# Nanobody variants against a PqqD family peptide chaperone

## The starting design

The starting design is a nanobody (VHH) that lays its CDR3 along a strand of its target, the HPr-rel-A system PqqD family peptide chaperone from Oxalobacteraceae. All structures and outcomes here are computed predictions, untested by experiment.

Target sequence: MKWRAIAGGSSMRNWGDEYVVYNPLSGDSHLLGLAGGQILLKLQQAPLDSKALMEQLATDWQFDSEQDAIAQIDALLTDLGALALIERA

Starting binder sequence: EVQLVESGGGLVQPGGSLRLSCAASGFTVGDDWMSWVRQAPGKGLEWIGRIDDDGRTYYNPSLKSLVTISRDNSKNTLYLQMNSLRAEDTATYYCAKANGVRFGDNFIFRFDYWGQGTTVTVSS

In silico complex, binder last:
């Protein structure tokens, strides 16, 4: 199942591993950790599913197994979706 | 009702120090993640740092040696100590309350409430 960033995208900046994200559709601002921020940056470029995200981020992330990485990514995608930063494609 | 009121801004000379305050009402400041953010004239928001509910602080790496975030739970107040101020530190400074979910060392938060800001001008 693919996800995509909201129409028009969000404004993002980071300082170290902390991301500040502005959603122009909701008017909300968000503070994201490294993983959530990197996922959102990738989805700003193209719609992706959790496996594709894992493959693109694997060299930058520490995880015990492919199953653990996909489960973690799926949880982050669900949370980003709940904040209206992404939507199902 | 949640409110955040920043104060302590003003004119300061380069090399000087300034402590900003953020008086909170409607919640206990020690129970939430609190951030300081600034906006220089004509620029976007710049994150300064945060203090989380267990008291740990995290900083923008380029500001880490110049700023300290603290709180006084008895006064329900958040502080930003700034030292060695430079002209580029001229900005409106905001405190903000964040809430959301945590997943291990990761988090996805929304800034629920902002103060009106306090303006710092660094000029000789």
């Amino acid at each position: 199942m693919k996800w995509r960033a909201i129409a028009g995208g969000s404004s993002m900046r980071n300082w170290g591993d902390e991301y500040v994200v502005y959603n122009p559709l909701s008017g909300d601002s968000h503070l994201l950790g490294l993983a959530g921020g990197q996922i959102l940056l990738k989805l700003q470029q193209a719609p992706l599913d959790s496996k594709a995200l894992m493959e693109q981020l694997a060299t930058d992330w520490q995880f015990d197994s492919e199953q653990d990485a996909i489960a973690q990514i799926d949880a982050l995608l669900t949370d980003l979706g709940a904040l209206a930063l992404i939507e199902r494609a | 009702e949640v409110q955040l009121v920043e104060s302590g801004g003003g004119l300061v000379q380069p090399g000087g120090s300034l402590r900003l305050s953020c008086a909170a009402s409607g919640f206990t400041v020690g129970d939430d993640w609190m951030s300081w953010v600034r906006q220089a004239p004509g620029k976007g928001l710049e994150w300064i740092g945060r203090i989380d509910d267990d008291g740990r602080t995290y900083y923008n790496p380029s500001l880490k040696s110049l700023v300290t975030i603290s709180r006084d739970n008895s006064k329900n107040t958040l502080y930003l100590q700034m030292n060695s101020l430079r002209a580029e530190d001229t900005a409106t400074y905001y405190c903000a309350k964040a809430n959301g979910v945590r997943f291990g060392d990761n988090f996805i938060f929304r800034f629920d409430y902002w103060g009106q800001g306090t303006t710092v001008t660094v000029s000789s």

Numbering runs sequentially along each chain and follows no antibody scheme. Binder F107, F109 and F111 form backbone-to-backbone hydrogen bonds with target G33, L31 and S29, respectively. Between them, binder I108 reaches a group of target leucines, and binder R110 lies against target D28 and H30. Outside CDR3, framework residues E46, W47, N60 and P61 gather around target W15, while binder R50 in CDR2 forms a salt bridge with target E18.

## The paired CDR3 strand and its surroundings

Trial 1 changes R to W at position 110, and the variant scores far below the starting design. Arginine offers target D28 and H30 a flexible, positively charged neighbor, whereas tryptophan is rigid and neutral. The variant cannot be placed reliably on the target, so its new contacts are unknown.

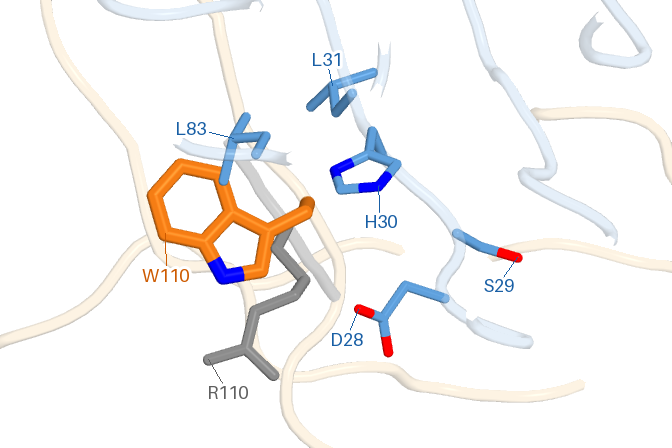
R to W at position 110, overlaid on the earlier pose near target D28 and H30, with the old side chain gray, the new one orange and target residues blue. Only one of the repeated predictions is pictured each time, with dashes for its possible hydrogen bonds; only those that persist from model to model count as bonds in the text.

Trial 2 combines S to A at position 35 with R to F at position 110. Predicted affinity decreases sharply. Binder S35 in CDR1 only grazes target L31, and the variant has no dependable binding geometry. Another aromatic replacement for R110 is a plausible cause, though the mutations are not separated.

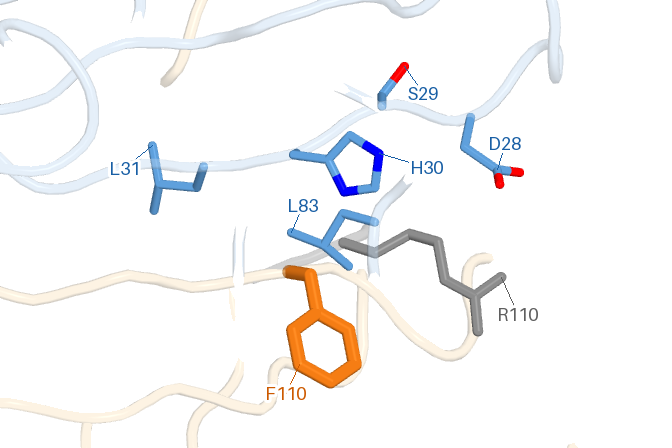
R to F at position 110, beside target D28, S29 and H30.

With F to R at position 103 and F to P at position 111, trial 3 makes the modelled interaction much weaker. Binder F103 has no steady target contact, but F111 lies along target S29, H30 and L31. Proline lacks both an aromatic ring and a backbone NH, so it may disrupt the strand pairing. The resulting complex is too uncertain to confirm this.

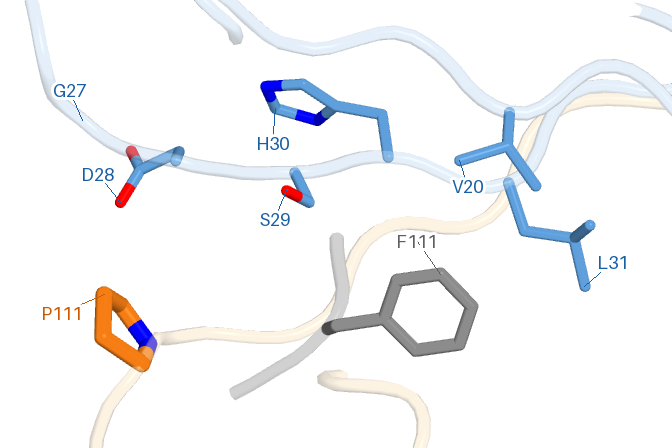
F to P at position 111, overlaid on the earlier pose near target S29, H30 and L31.

Trial 4, F to H at position 107, is expected to reduce affinity greatly. The phenylalanine covers target E18, L31, L32 and G33. No trustworthy arrangement emerges with the smaller, more polar histidine, suggesting that this site favors a nonpolar ring.

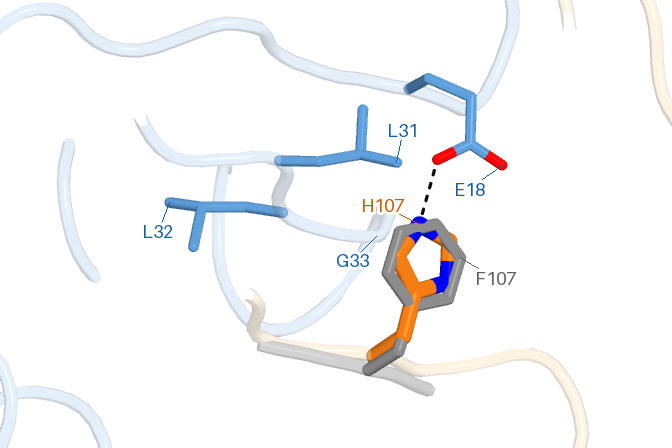
F to H at position 107, with target E18, L31, L32 and G33.

In trial 5, I to E at position 108 accompanies R to T at position 110, and the modelled interface deteriorates. Binder I108 sits among target L32, L76, L80 and L83, where burying a carboxylate would probably be costly. Threonine also lacks the reach of arginine. The variant's placement is unresolved, and either mutation could be responsible.

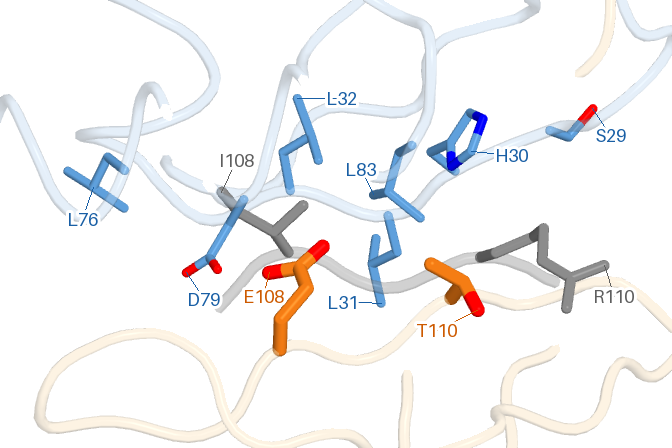
I to E at position 108 and R to T at position 110, overlaid on the earlier pose near target H30, L32, L76 and L83.

Trial 6 changes Y to W at position 58 in CDR2 and scores below the running best. The tyrosine only brushes target E18, yet with tryptophan the binding orientation becomes uncertain. So marginal a contact does not explain the result.

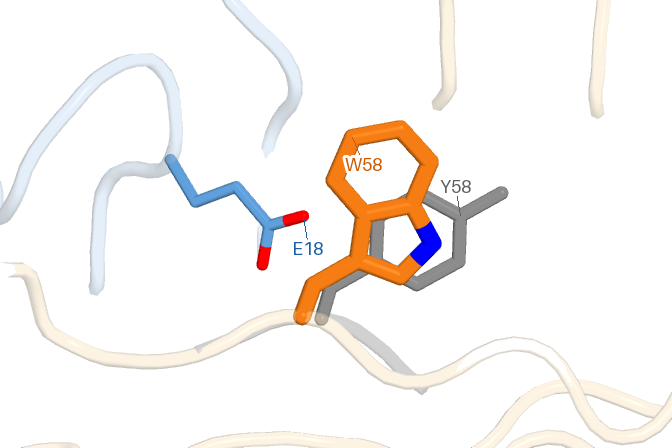
Y to W at position 58, next to target E18.

Trial 7 pairs R to K at position 110 with F to L at position 111, and predicted affinity decreases steeply. Charge and hydrophobicity are preserved, but no reliable complex results. The target stretch from D28 to L31 may favor the flat guanidinium group, the aromatic ring or both. The starting design remains the running best.

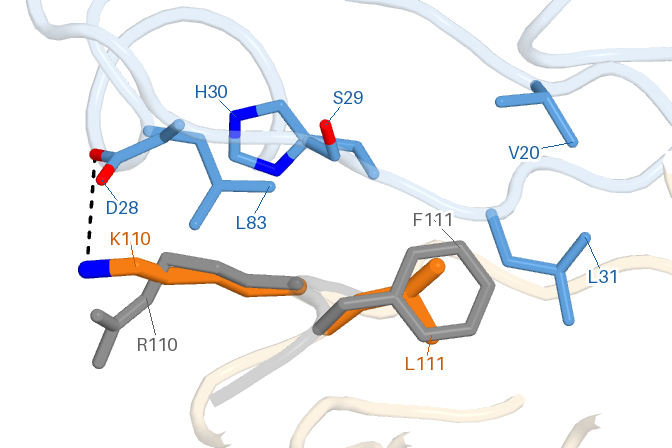
R to K at position 110 and F to L at position 111, with target V20 and D28 through L31.

## CDR3 between the target's helix and strand

Trial 8 changes F to Y at position 103 and scores far above the running best. Where phenylalanine has no stable partner, tyrosine rests against target L76 and forms a hydrogen bond with target D79. The added hydroxyl probably anchors this part of CDR3 to the helix, holding the ring against the leucine. Y103 is carried forward.

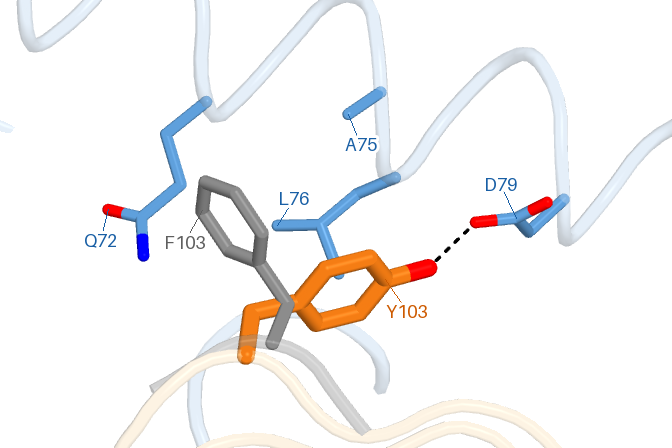
F to Y at position 103, with target Q72, A75, L76 and D79.

Trial 9 introduces F to Y at position 107 and R to Y at position 110. The modelled interaction gets much weaker. The first mutation adds a hydroxyl to the ring beside target L31 and L32, and the second removes the arginine beside target D28. New contacts cannot be assigned, but the outcome agrees with the earlier aromatic replacements of R110.

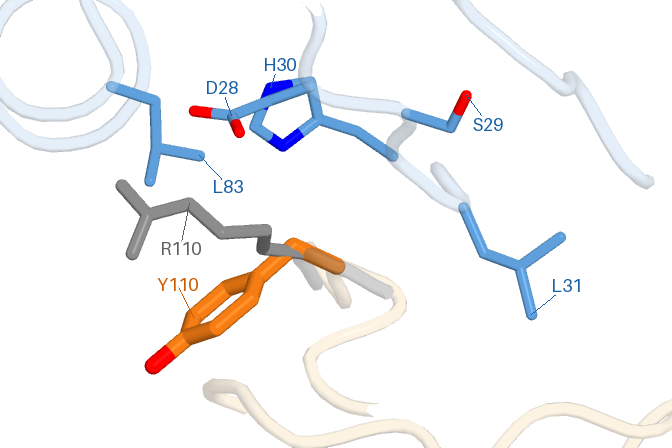
R to Y at position 110, near target D28, S29 and H30.

In trial 10, S to T at position 35 and I to N at position 108 together are expected to reduce affinity substantially. Threonine adds bulk near target L31, while asparagine brings a polar amide to the leucine patch. Lost hydrophobic contact would fit trial 5 too, although neither trial isolates position 108 or yields a dependable structure.

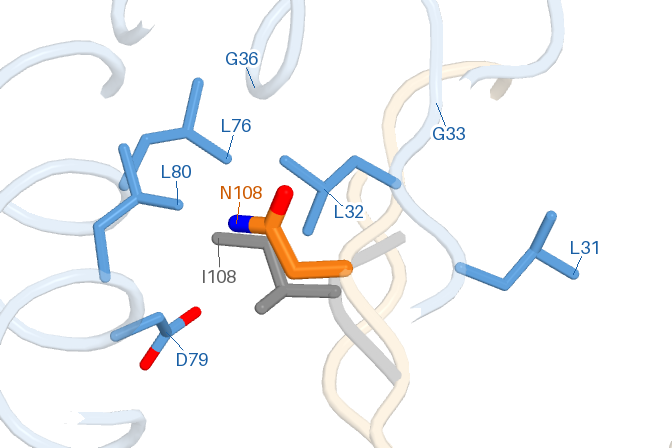
I to N at position 108, among target L32, L76, D79 and L80.

Trial 11 changes Y to M at position 103, and the modelled interface deteriorates severely. Methionine cannot reproduce the hydroxyl's bond to target D79, and the binder's position is no longer well defined. With phenylalanine also scoring far below tyrosine, hydrophobicity alone appears insufficient here.

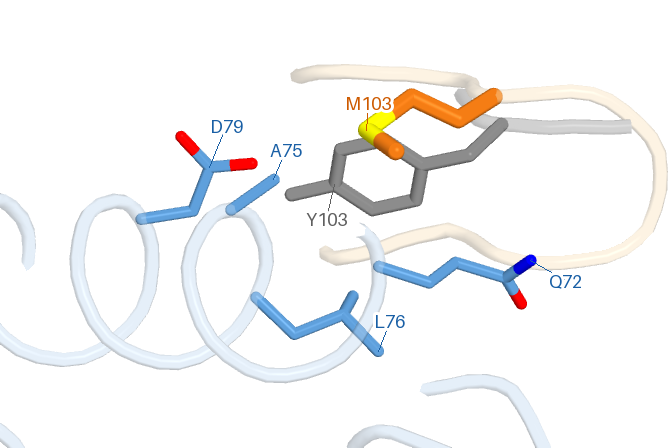
Y to M at position 103, beside target A75, L76 and D79.

For trial 12, R to E at position 110, predicted affinity decreases greatly. A negative charge could repel target D28, though the geometry is too doubtful to show it. Repulsion cannot be the whole explanation at this position, since neutral tryptophan also scores far below arginine.

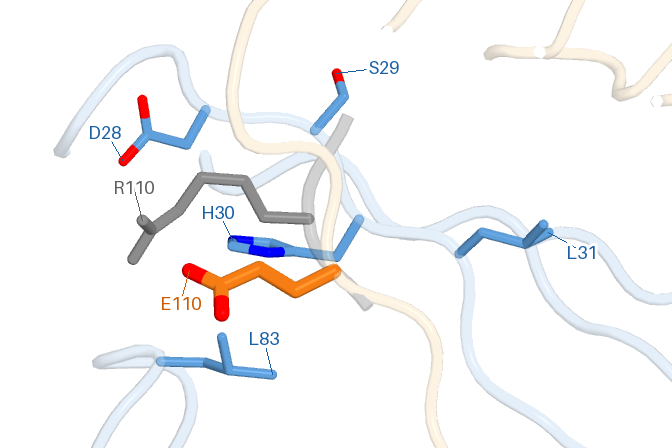
R to E at position 110, with target D28, S29 and H30.

## CDR2, CDR3 and the surface around target L31

Trial 13, A to L at position 98 in CDR3, is expected to enhance affinity. Alanine makes no consistent target contact, whereas the longer leucine reaches target L31, plausibly filling a nonpolar gap. Binder R50 now meets L31 too, and binder Y58 gains contact with target E18 and a hydrogen bond to the backbone of target D17. Binder F109 loses its packing against L31 and its hydrogen bond to target H30. L98 joins Y103 in the running best.

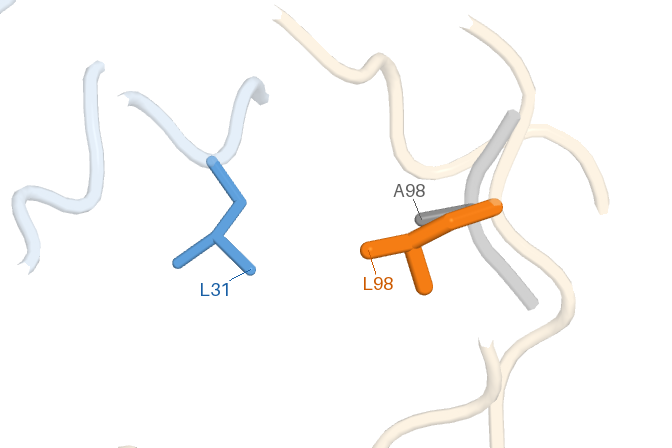
A to L at position 98, next to target L31.

Trial 14 combines Y to K at position 58 with I to L at position 108, and the modelled interface improves. Binder K58 replaces the hydrogen bond to target D17 with a salt bridge and stays against target E18. Binder L108 touches target L32, L76, D79 and L80, just as isoleucine does. Binder F109 regains its bond to target H30, while binder W33, W47 and P61 lose contact with target L31, E18 and G16, respectively. The new charge pair may contribute, but neither mutation is tested alone. Both are carried forward.

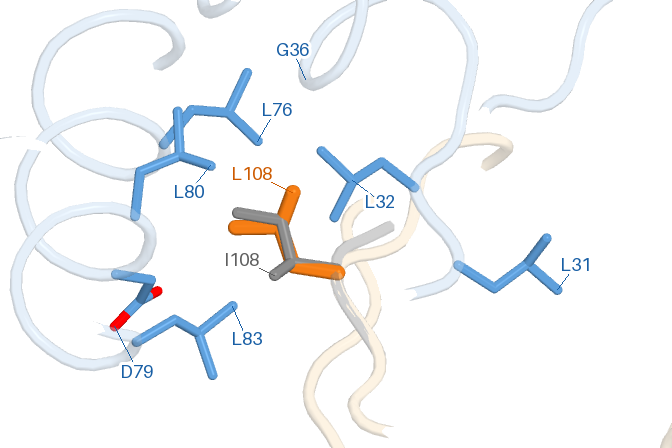
I to L at position 108, among target L32, L76, D79 and L80.

Trial 15 changes V to T at position 101 and L back to I at position 108, and scores below the running best. Binder V101 and L108 both lie against target D79. Threonine only skims it, and isoleucine keeps just the leucine contacts. The bond from binder F109 to target H30 also disappears. A looser fit against the helix is a reasonable inference, with each mutation's share unknown.

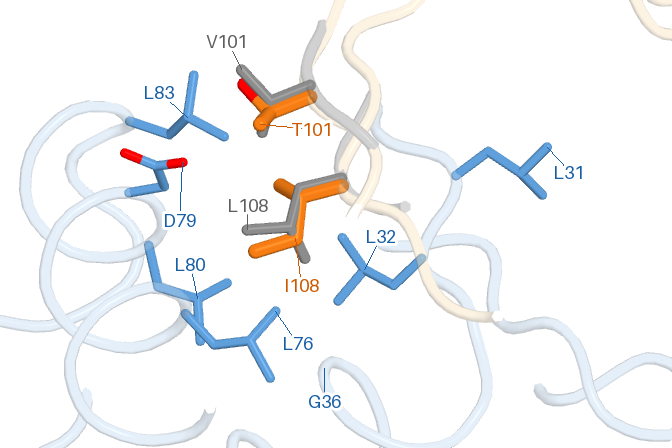
V to T at position 101 and L to I at position 108, with target L32, L76, D79 and L80.

With R to F at position 50 and K to M at position 58 in trial 16, the modelled interaction gets weaker. The salt bridges to target E18 and D17 vanish, leaving binder F50 in faint contact with target L31 and binder M58 with E18. Binder W47 regains E18, but F107 loses it and L98 loses L31. Nonpolar side chains seem a poor match for this acidic patch.

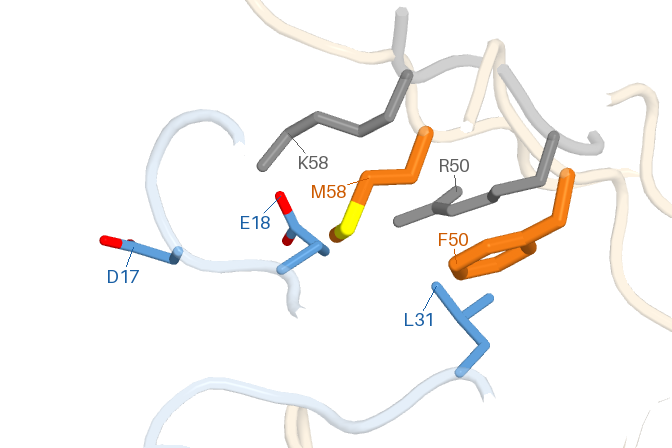
R to F at position 50 and K to M at position 58, with target D17, E18 and L31.

Trial 17 changes F to P at position 111 alone and scores far below the running best. Phenylalanine pairs with the backbone of target S29 and contacts H30 and L31, while the proline variant has no credible placement. This mutation is thus sufficient for a large predicted loss, supporting the strand disruption proposed for trial 3.

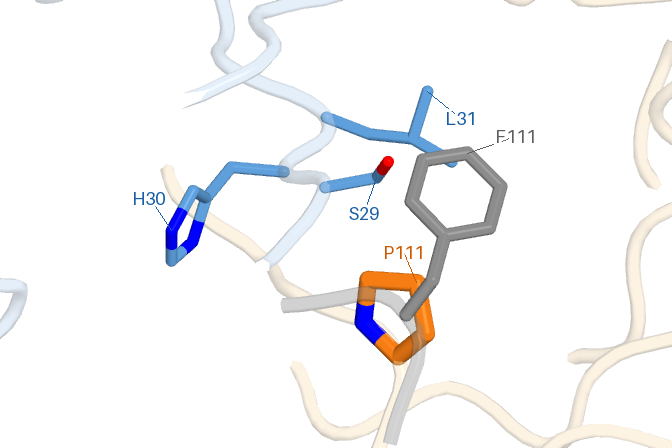
F to P at position 111, beside target S29, H30 and L31.

## The whole interface

The best design overall comes from trial 14 and scores far above the start. It carries Y to K at position 58, A to L at position 98, F to Y at position 103 and I to L at position 108, and its interface is predicted with confidence.

Final binder sequence: EVQLVESGGGLVQPGGSLRLSCAASGFTVGDDWMSWVRQAPGKGLEWIGRIDDDGRTKYNPSLKSLVTISRDNSKNTLYLQMNSLRAEDTATYYCAKLNGVRYGDNFLFRFDYWGQGTTVTVSS

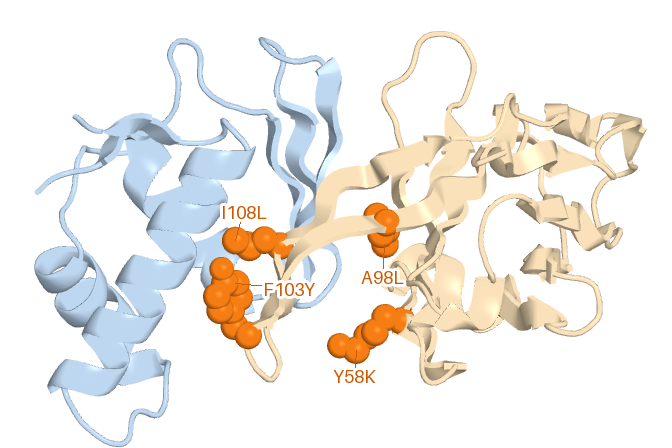
The final complex, with the target pale blue, the binder pale orange and side chains that differ from the start as orange spheres.

The predictions favor a CDR3 whose backbone pairs with target S29, L31 and G33, with phenylalanine at binder positions 107 and 111 and arginine at 110. Around that core, they favor leucine at 98 to reach target L31, an aliphatic side chain at 108 for the leucine patch, and tyrosine at 103 to combine contact with target L76 and a hydrogen bond to target D79. Positive side chains at binder positions 50 and 58 complement target E18 and D17, while the framework cradles target W15.

Single mutations argue against proline at 111, histidine at 107, tryptophan or glutamate at 110, tryptophan at 58 and loss of the hydroxyl at 103. Paired mutations suggest, less firmly, avoiding polar residues at 108 and the removal of both positive charges at 50 and 58.